# An antibody Fv against UPF0102 protein DK841_04195, replacement by replacement

The starting design was an antibody Fv that sat across a helix near the N-terminus of its target, the bacterial UPF0102 protein DK841_04195. All structures and binding outcomes described here came from a prediction model, and none was measured.

Target: MNNREFGNKGEDLACEYLLKNGYEIVARNVHFSKLCEIDIIAKQKGKYIFIEVKTRKTNAFGTPMEAITAKKYQNIKTGVLSYVTEHKIKNFQIDAIGITIQPKLTIEHLRNI

Starting design: VH: QVQLQESGPGLVKPSETLSLTCTVSGFDIRGYLWHWVRQAPGKGLEWLGVIQPDVFVKYNTPFTSRLTISVDTSKNQFSLKLSSVTAADTAVYYCARLSNIDPDHWGQGTLVTVSS VL: EIVLTQSPDFQSVTPKEKVTITCRASQSVEIFLHWYQQKPDQSPKLLIKHATDLQSGIPSRFSGSGSGTDFTLTINSLEAEDAATYYCQQSFAYPWTFGQGTKLEIK

Numbering is sequential along each chain, with no antibody scheme applied. Heavy S99 and N100 hydrogen-bonded to target E16, and heavy L33 and I101 rested against it. Heavy N100 also reached target K9 and L13, while heavy D102 formed a salt bridge with target K20. Light F32, S91 and F92 gathered around target K9, light I31 and F32 touched target I101, and light E30 paired with target K57.

Each trial was built on and compared with the parent sequence, meaning the best design up to that point.

## CDR-H3 and the target helix

Trial 1, heavy G31I+N100P, was predicted to be strongly deleterious. The variant could not be placed reliably on the target. Heavy G31 had only grazed target L19, whereas heavy N100 had hydrogen-bonded to target K9 and E16. Proline has neither a polar side chain nor a backbone NH, which makes it the likelier cause, although the replacements were not separated.

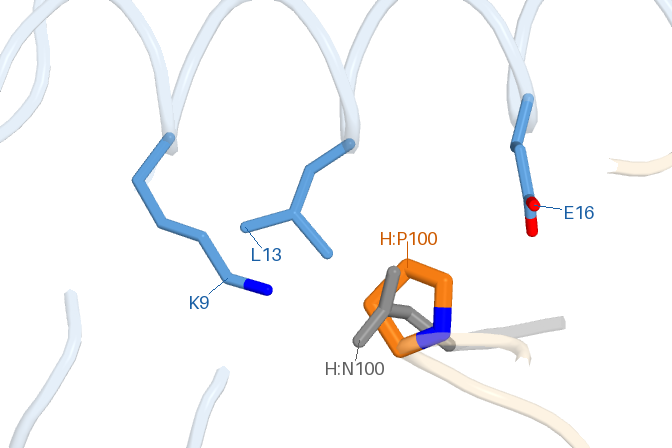
Heavy N100P, with the old side chain in gray, the new one in orange, and target K9, L13 and E16 in blue. Only one of the repeated predictions is pictured each time, with dashes for its possible hydrogen bonds; the text goes by what most predictions agree on, which may be fewer bonds.

In trial 2, heavy D102N alone sharply reduced predicted binding. The aspartate had lain against target K20 in a salt bridge, and without it no dependable complex emerged. Asparagine is nearly the same size but uncharged, so the negative charge was probably what mattered.

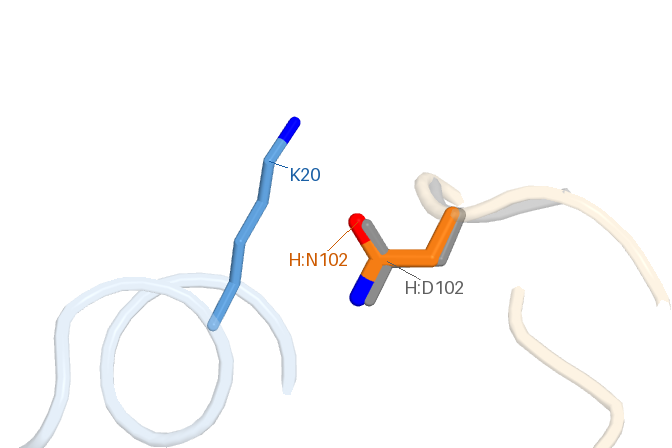
Heavy D102N beside target K20, with the variant laid onto the parent's pose.

Trial 3 combined heavy I101K + light S91Q and was expected to be a much weaker binder. Heavy I101 had nestled among target E16, Y17 and K20, and light S91 had made a backbone hydrogen bond with target K9. A lysine next to target K20 could be repelled, but with the binding geometry unresolved, neither replacement could be singled out.

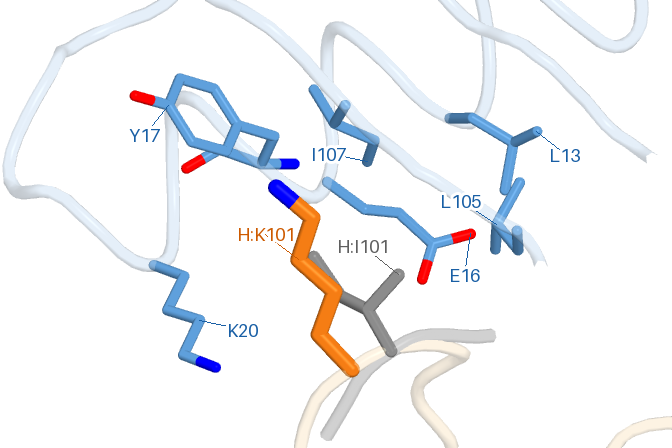
Heavy I101K superimposed on the parent's pose, near target E16, Y17, K20 and I107.

Heavy N100W+D102R, in trial 4, was predicted to diminish binding greatly. Again there was no trustworthy pose. Tryptophan put a bulky ring where a small amide had linked target K9 and E16, and arginine reversed the charge facing target K20. Given trial 2, losing the aspartate may have been enough by itself.

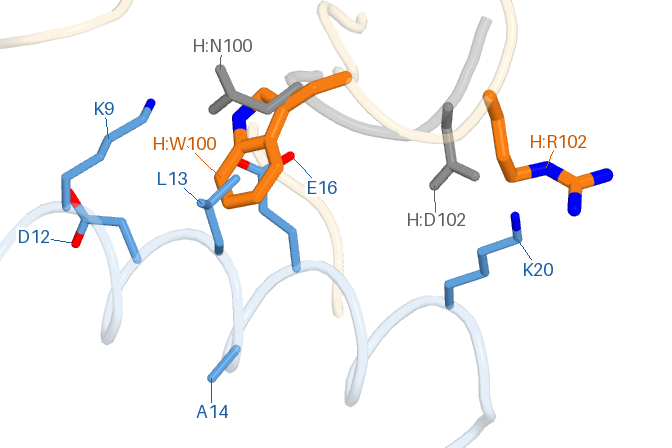
Heavy N100W+D102R overlaid on the parent's pose, with target K9, L13, E16 and K20.

## CDR-H1 and neighboring loops along the helix

Trial 5 made the single replacement heavy L33F, which was predicted to boost binding substantially. Leucine had packed only against target E16, while phenylalanine covered target D12, C15 and E16. These residues span adjacent helical turns, and a broad, flat ring plausibly fits their nonpolar atoms better than a branched side chain does. This variant became the parent sequence.

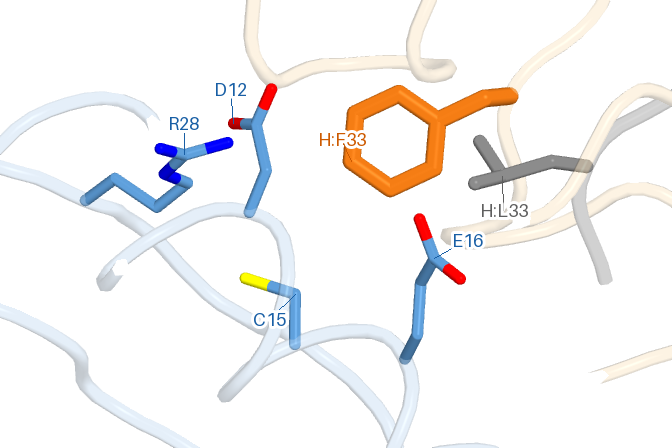
Heavy L33F with target D12, C15, E16 and R28.

For trial 6, heavy R30L + light Y94A, predicted binding was greatly reduced. Heavy R30 had merely brushed target L19, but light Y94 had hydrogen-bonded to target D12. The variant found no convincing placement. Removing both the ring and the hydroxyl of the tyrosine is the more obvious explanation, though the arginine may also have counted.

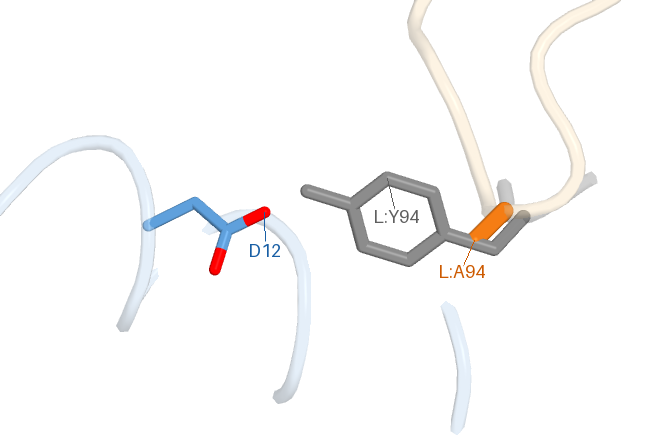
Light Y94A and target D12, shown on the parent's pose.

Heavy I101V was predicted to be neutral in trial 7, so the parent sequence stayed. Isoleucine had contacted target E16, Y17 and K20, with a backbone hydrogen bond to E16. The shorter valine hardly reached target E16 and K20. Since that cost nothing evident, the isoleucine's extra packing was probably contributing little.

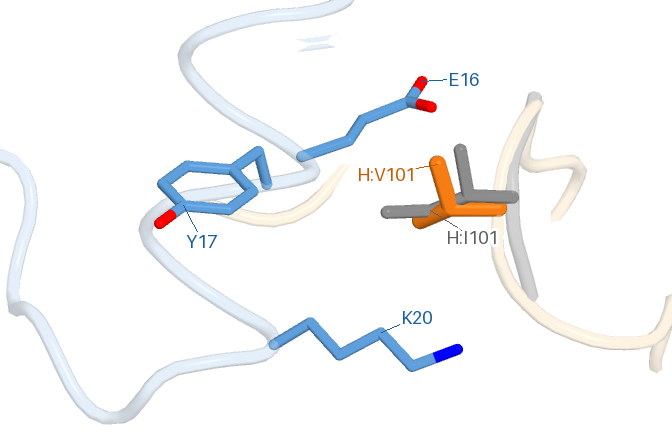
Heavy I101V next to target E16, Y17 and K20.

Trial 8, heavy S99D + light H50Y, was expected to reduce affinity. The serine's hydrogen bond to target E16 gave way to a carboxylate close to that same glutamate. Meanwhile light Y50 settled against target L105, which histidine had scarcely reached. A reasonable reading is that repulsion between the acids outweighed any benefit from the added packing.

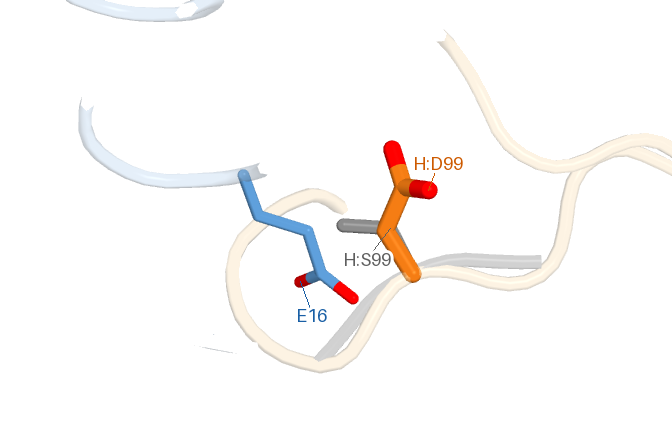
Heavy S99D facing target E16.

The pair in trial 9, heavy Y32F + light Y94F, was predicted to be deleterious. Each replacement removed a hydroxyl. Heavy F32 still lay against target L19 and added contact with E16, whereas light F94 lost the hydrogen bond to target D12 and barely met that residue. This pointed toward the light-chain hydroxyl, in agreement with trial 6, without isolating it.

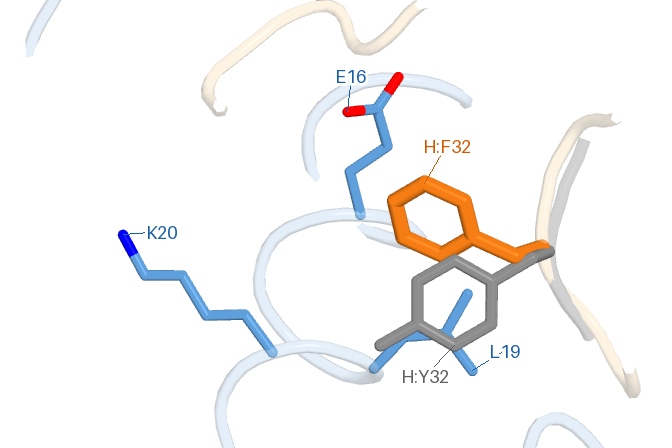
Heavy Y32F with target E16, L19 and K20.

With heavy Y32N + light I31R, trial 10 was expected to give a far weaker binder. Heavy N32 kept little of the tyrosine's contact with target L19. Light R31 still leaned on target I101 and gained a hydrogen bond to the backbone of target P103, but it brought a positive charge close to target K104. That repulsion may have cost more than the new bond returned.

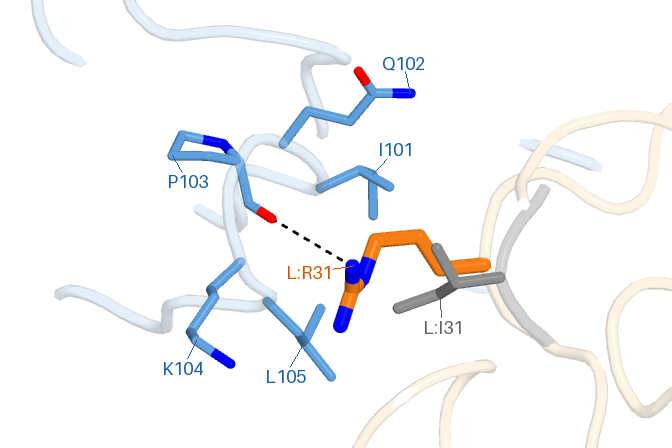
Light I31R beside target I101, Q102, P103, K104 and L105.

In trial 11, heavy F33W+S99G was predicted to diminish binding. Tryptophan covered target D12, C15 and E16 as phenylalanine had, but glycine gave up the serine's hydrogen bond to E16. Heavy N100 also stopped packing against that glutamate, and heavy D102 gained a backbone hydrogen bond to it while bringing its own negative charge close. The disturbed network around target E16 could explain the loss, although the larger ring could not be cleared.

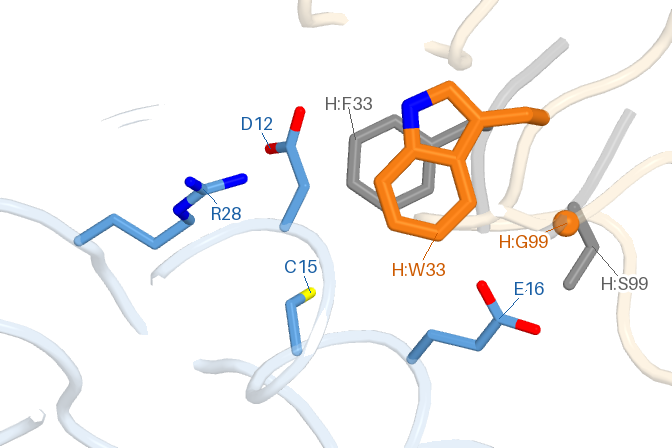
Heavy F33W+S99G with target D12, C15, E16 and R28.

## CDR-H1 and CDR-H2 around target L19 and R28

Trial 12, heavy Q52F + light F32N, was predicted to be highly deleterious. Heavy Q52 had hydrogen-bonded to target R28, and light F32 had lain across target K9, L13 and I101. No reliable arrangement was obtained for the variant. A small polar amide is probably a poor substitute for a ring on that largely nonpolar patch, though added bulk at heavy 52 may have contributed.

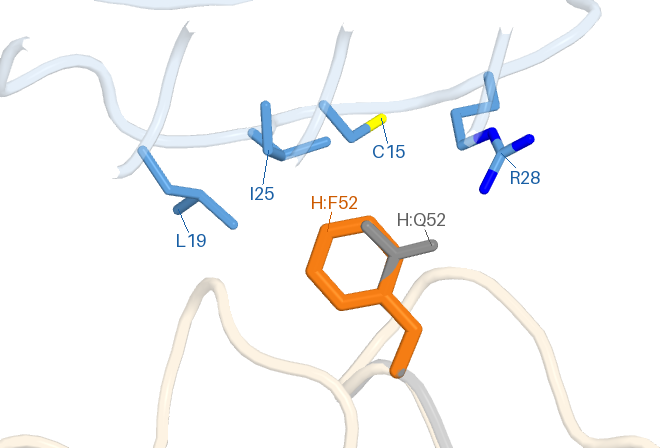
Heavy Q52F placed on the parent's pose, near target C15, L19, I25 and R28.

Predicted binding was essentially unchanged by heavy Y32D+Q52L in trial 13, and the pair was not kept. Both new side chains only skimmed target L19, and the hydrogen bond to target R28 disappeared. Elsewhere, heavy V55 met target I25, and light Y94 packed against target D12 as heavy F33 ceased to. Unless these shifts compensated, neither original residue was essential, which casts more suspicion on the light-chain replacements in trials 10 and 12.

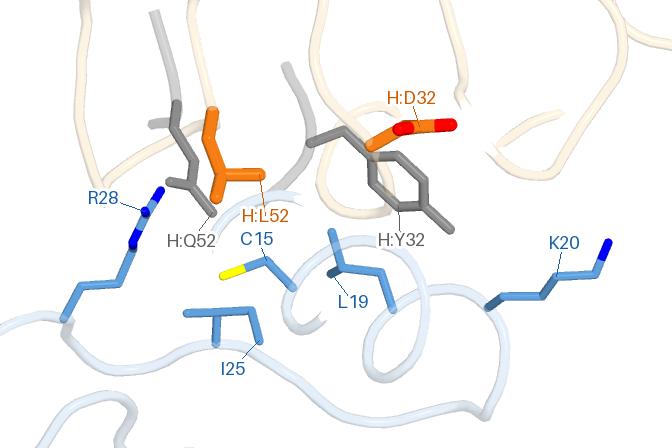
Heavy Y32D+Q52L with target L19, K20, I25 and R28.

Trial 14 tested heavy Y32H by itself, and it was predicted to be neutral. Histidine rested on target L19 much as tyrosine had, suggesting that a smaller, more polar ring served equally well. The parent sequence kept its tyrosine.

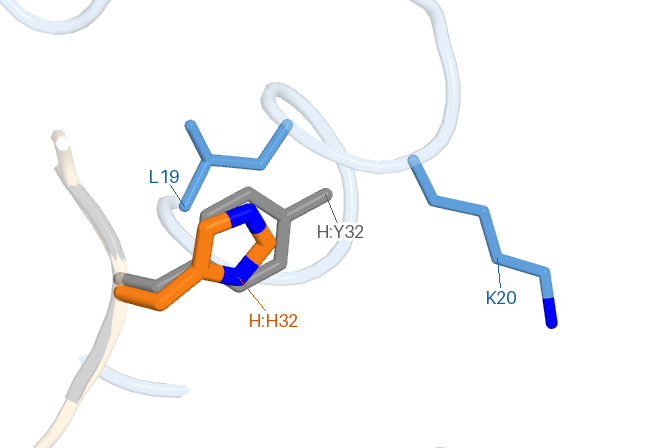
Heavy Y32H beside target L19 and K20.

Heavy F33R, in trial 15, was expected to reduce affinity. Arginine formed a salt bridge with target D12 in place of the ring's packing across D12, C15 and E16. Heavy Y32 came off target L19, and heavy Q52 and V55 lost target R28, although other contacts appeared at target K9, L19 and K20. An ion pair apparently could not repay the loss of broad surface contact.

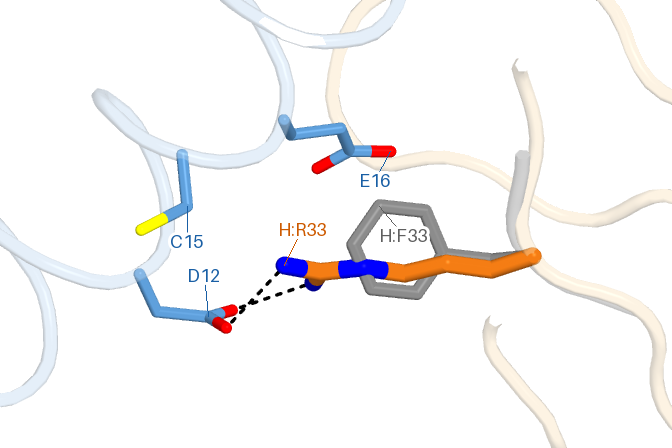
Heavy F33R with target D12, C15 and E16, the parent binder laid onto the variant's pose.

In trial 16, heavy F33P was predicted to diminish binding severely. Proline lost the packing against target D12, C15 and E16 and made only glancing contact with L19, while light F92 gained packing on target K9. Proline offers neither the ring's surface nor arginine's salt bridge, and it may also distort the loop, which would fit the larger loss.

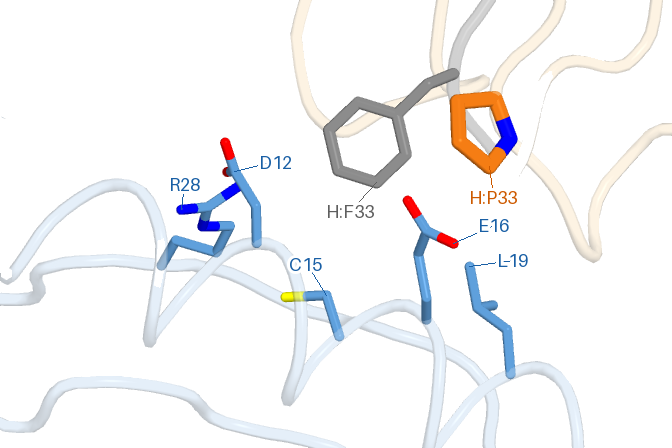
Heavy F33P near target D12, C15, E16 and L19.

## The flanks of the helix, at target Y17 and K9

Trial 17 joined heavy Y32H+I101L and was predicted to be beneficial. Leucine retained packing on target E16 and Y17, reached target I107, and exchanged packing on K20 for a backbone hydrogen bond. Heavy H32 only brushed target E16 and L19. Elsewhere, heavy V55 met target I25, and heavy D102 came near the like-charged target E16.

Because heavy Y32H alone had been neutral, leucine probably supplied the gain, though cooperation between them remains possible. It branches farther from the backbone than isoleucine or valine, which may suit the reach toward target I107. Both replacements entered the parent sequence.

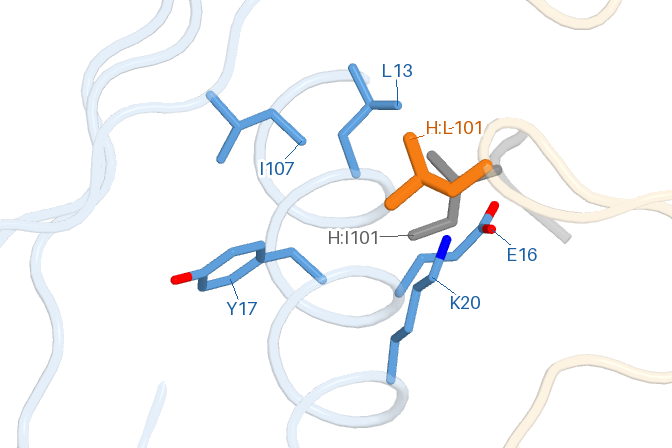
Heavy I101L among target L13, E16, Y17, K20 and I107.

Trial 18, heavy P53N + light S91D, was expected to enhance affinity. Light D91 kept the backbone hydrogen bond to target K9 and turned the serine's side-chain hydrogen bond into a salt bridge. Heavy 53 had no persistent target contact before or after. Heavy F33 and Q52 gained packing on target L19, while hydrogen bonds from heavy Q52 to target R28 and from heavy N100 to target E16 were lost.

Charge pairing with target K9 is the simplest explanation, but removing a proline could also have reshaped CDR-H2, so the credit could not be divided. Both replacements were carried forward.

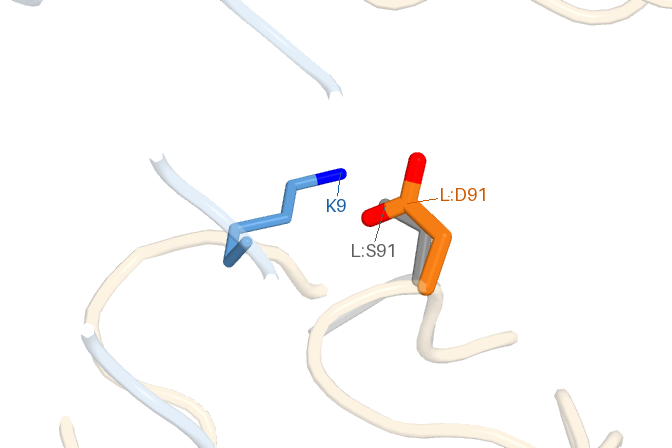
Light S91D facing target K9.

## The interface as a whole

The trial 18 variant was the best overall and was expected to be a much stronger binder than the start. It carried heavy Y32H+L33F+P53N+I101L and light S91D.

Final design: VH: QVQLQESGPGLVKPSETLSLTCTVSGFDIRGHFWHWVRQAPGKGLEWLGVIQNDVFVKYNTPFTSRLTISVDTSKNQFSLKLSSVTAADTAVYYCARLSNLDPDHWGQGTLVTVSS VL: EIVLTQSPDFQSVTPKEKVTITCRASQSVEIFLHWYQQKPDQSPKLLIKHATDLQSGIPSRFSGSGSGTDFTLTINSLEAEDAATYYCQQDFAYPWTFGQGTKLEIK

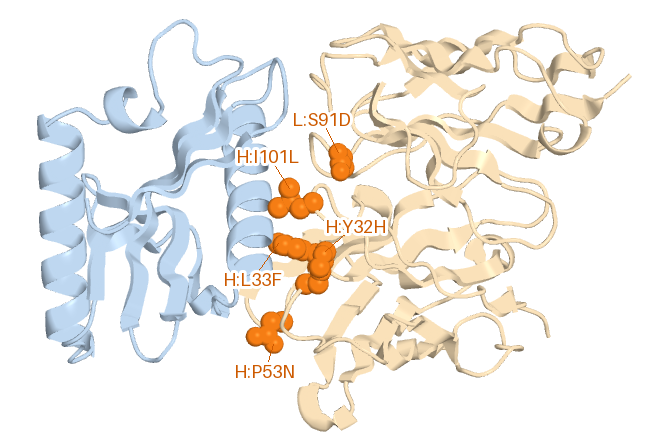
The whole final complex, with the target in pale blue, the binder in pale orange, and side chains that differ from the start as orange spheres.

The predictions favored a binder that followed the target helix from K9 to K20, with an acid facing each of those lysines. Aspartate at heavy 102 had direct support from a single replacement, while aspartate at light 91 was supported only as part of a pair. Between them, the preferred designs kept neutral hydrogen-bonding groups: heavy S99 for target E16, heavy N100 for target K9 and E16, and light Y94 for target D12.

For packing, the predictions favored phenylalanine at heavy 33 most clearly, and probably leucine at heavy 101, toward target Y17 and I107. Nonpolar light I31 and F32 also seemed worth keeping against target I101. Heavy 32 and 52 appeared more tolerant.

The changes to avoid, on these predictions, were removing the charge at heavy 102 and replacing the ring at heavy 33 with arginine or proline. Paired trials also argued against proline or tryptophan at heavy 100, against stripping the hydroxyls from heavy S99 and light Y94, and against introducing an acid beside target E16 or a base beside target K20 or K104.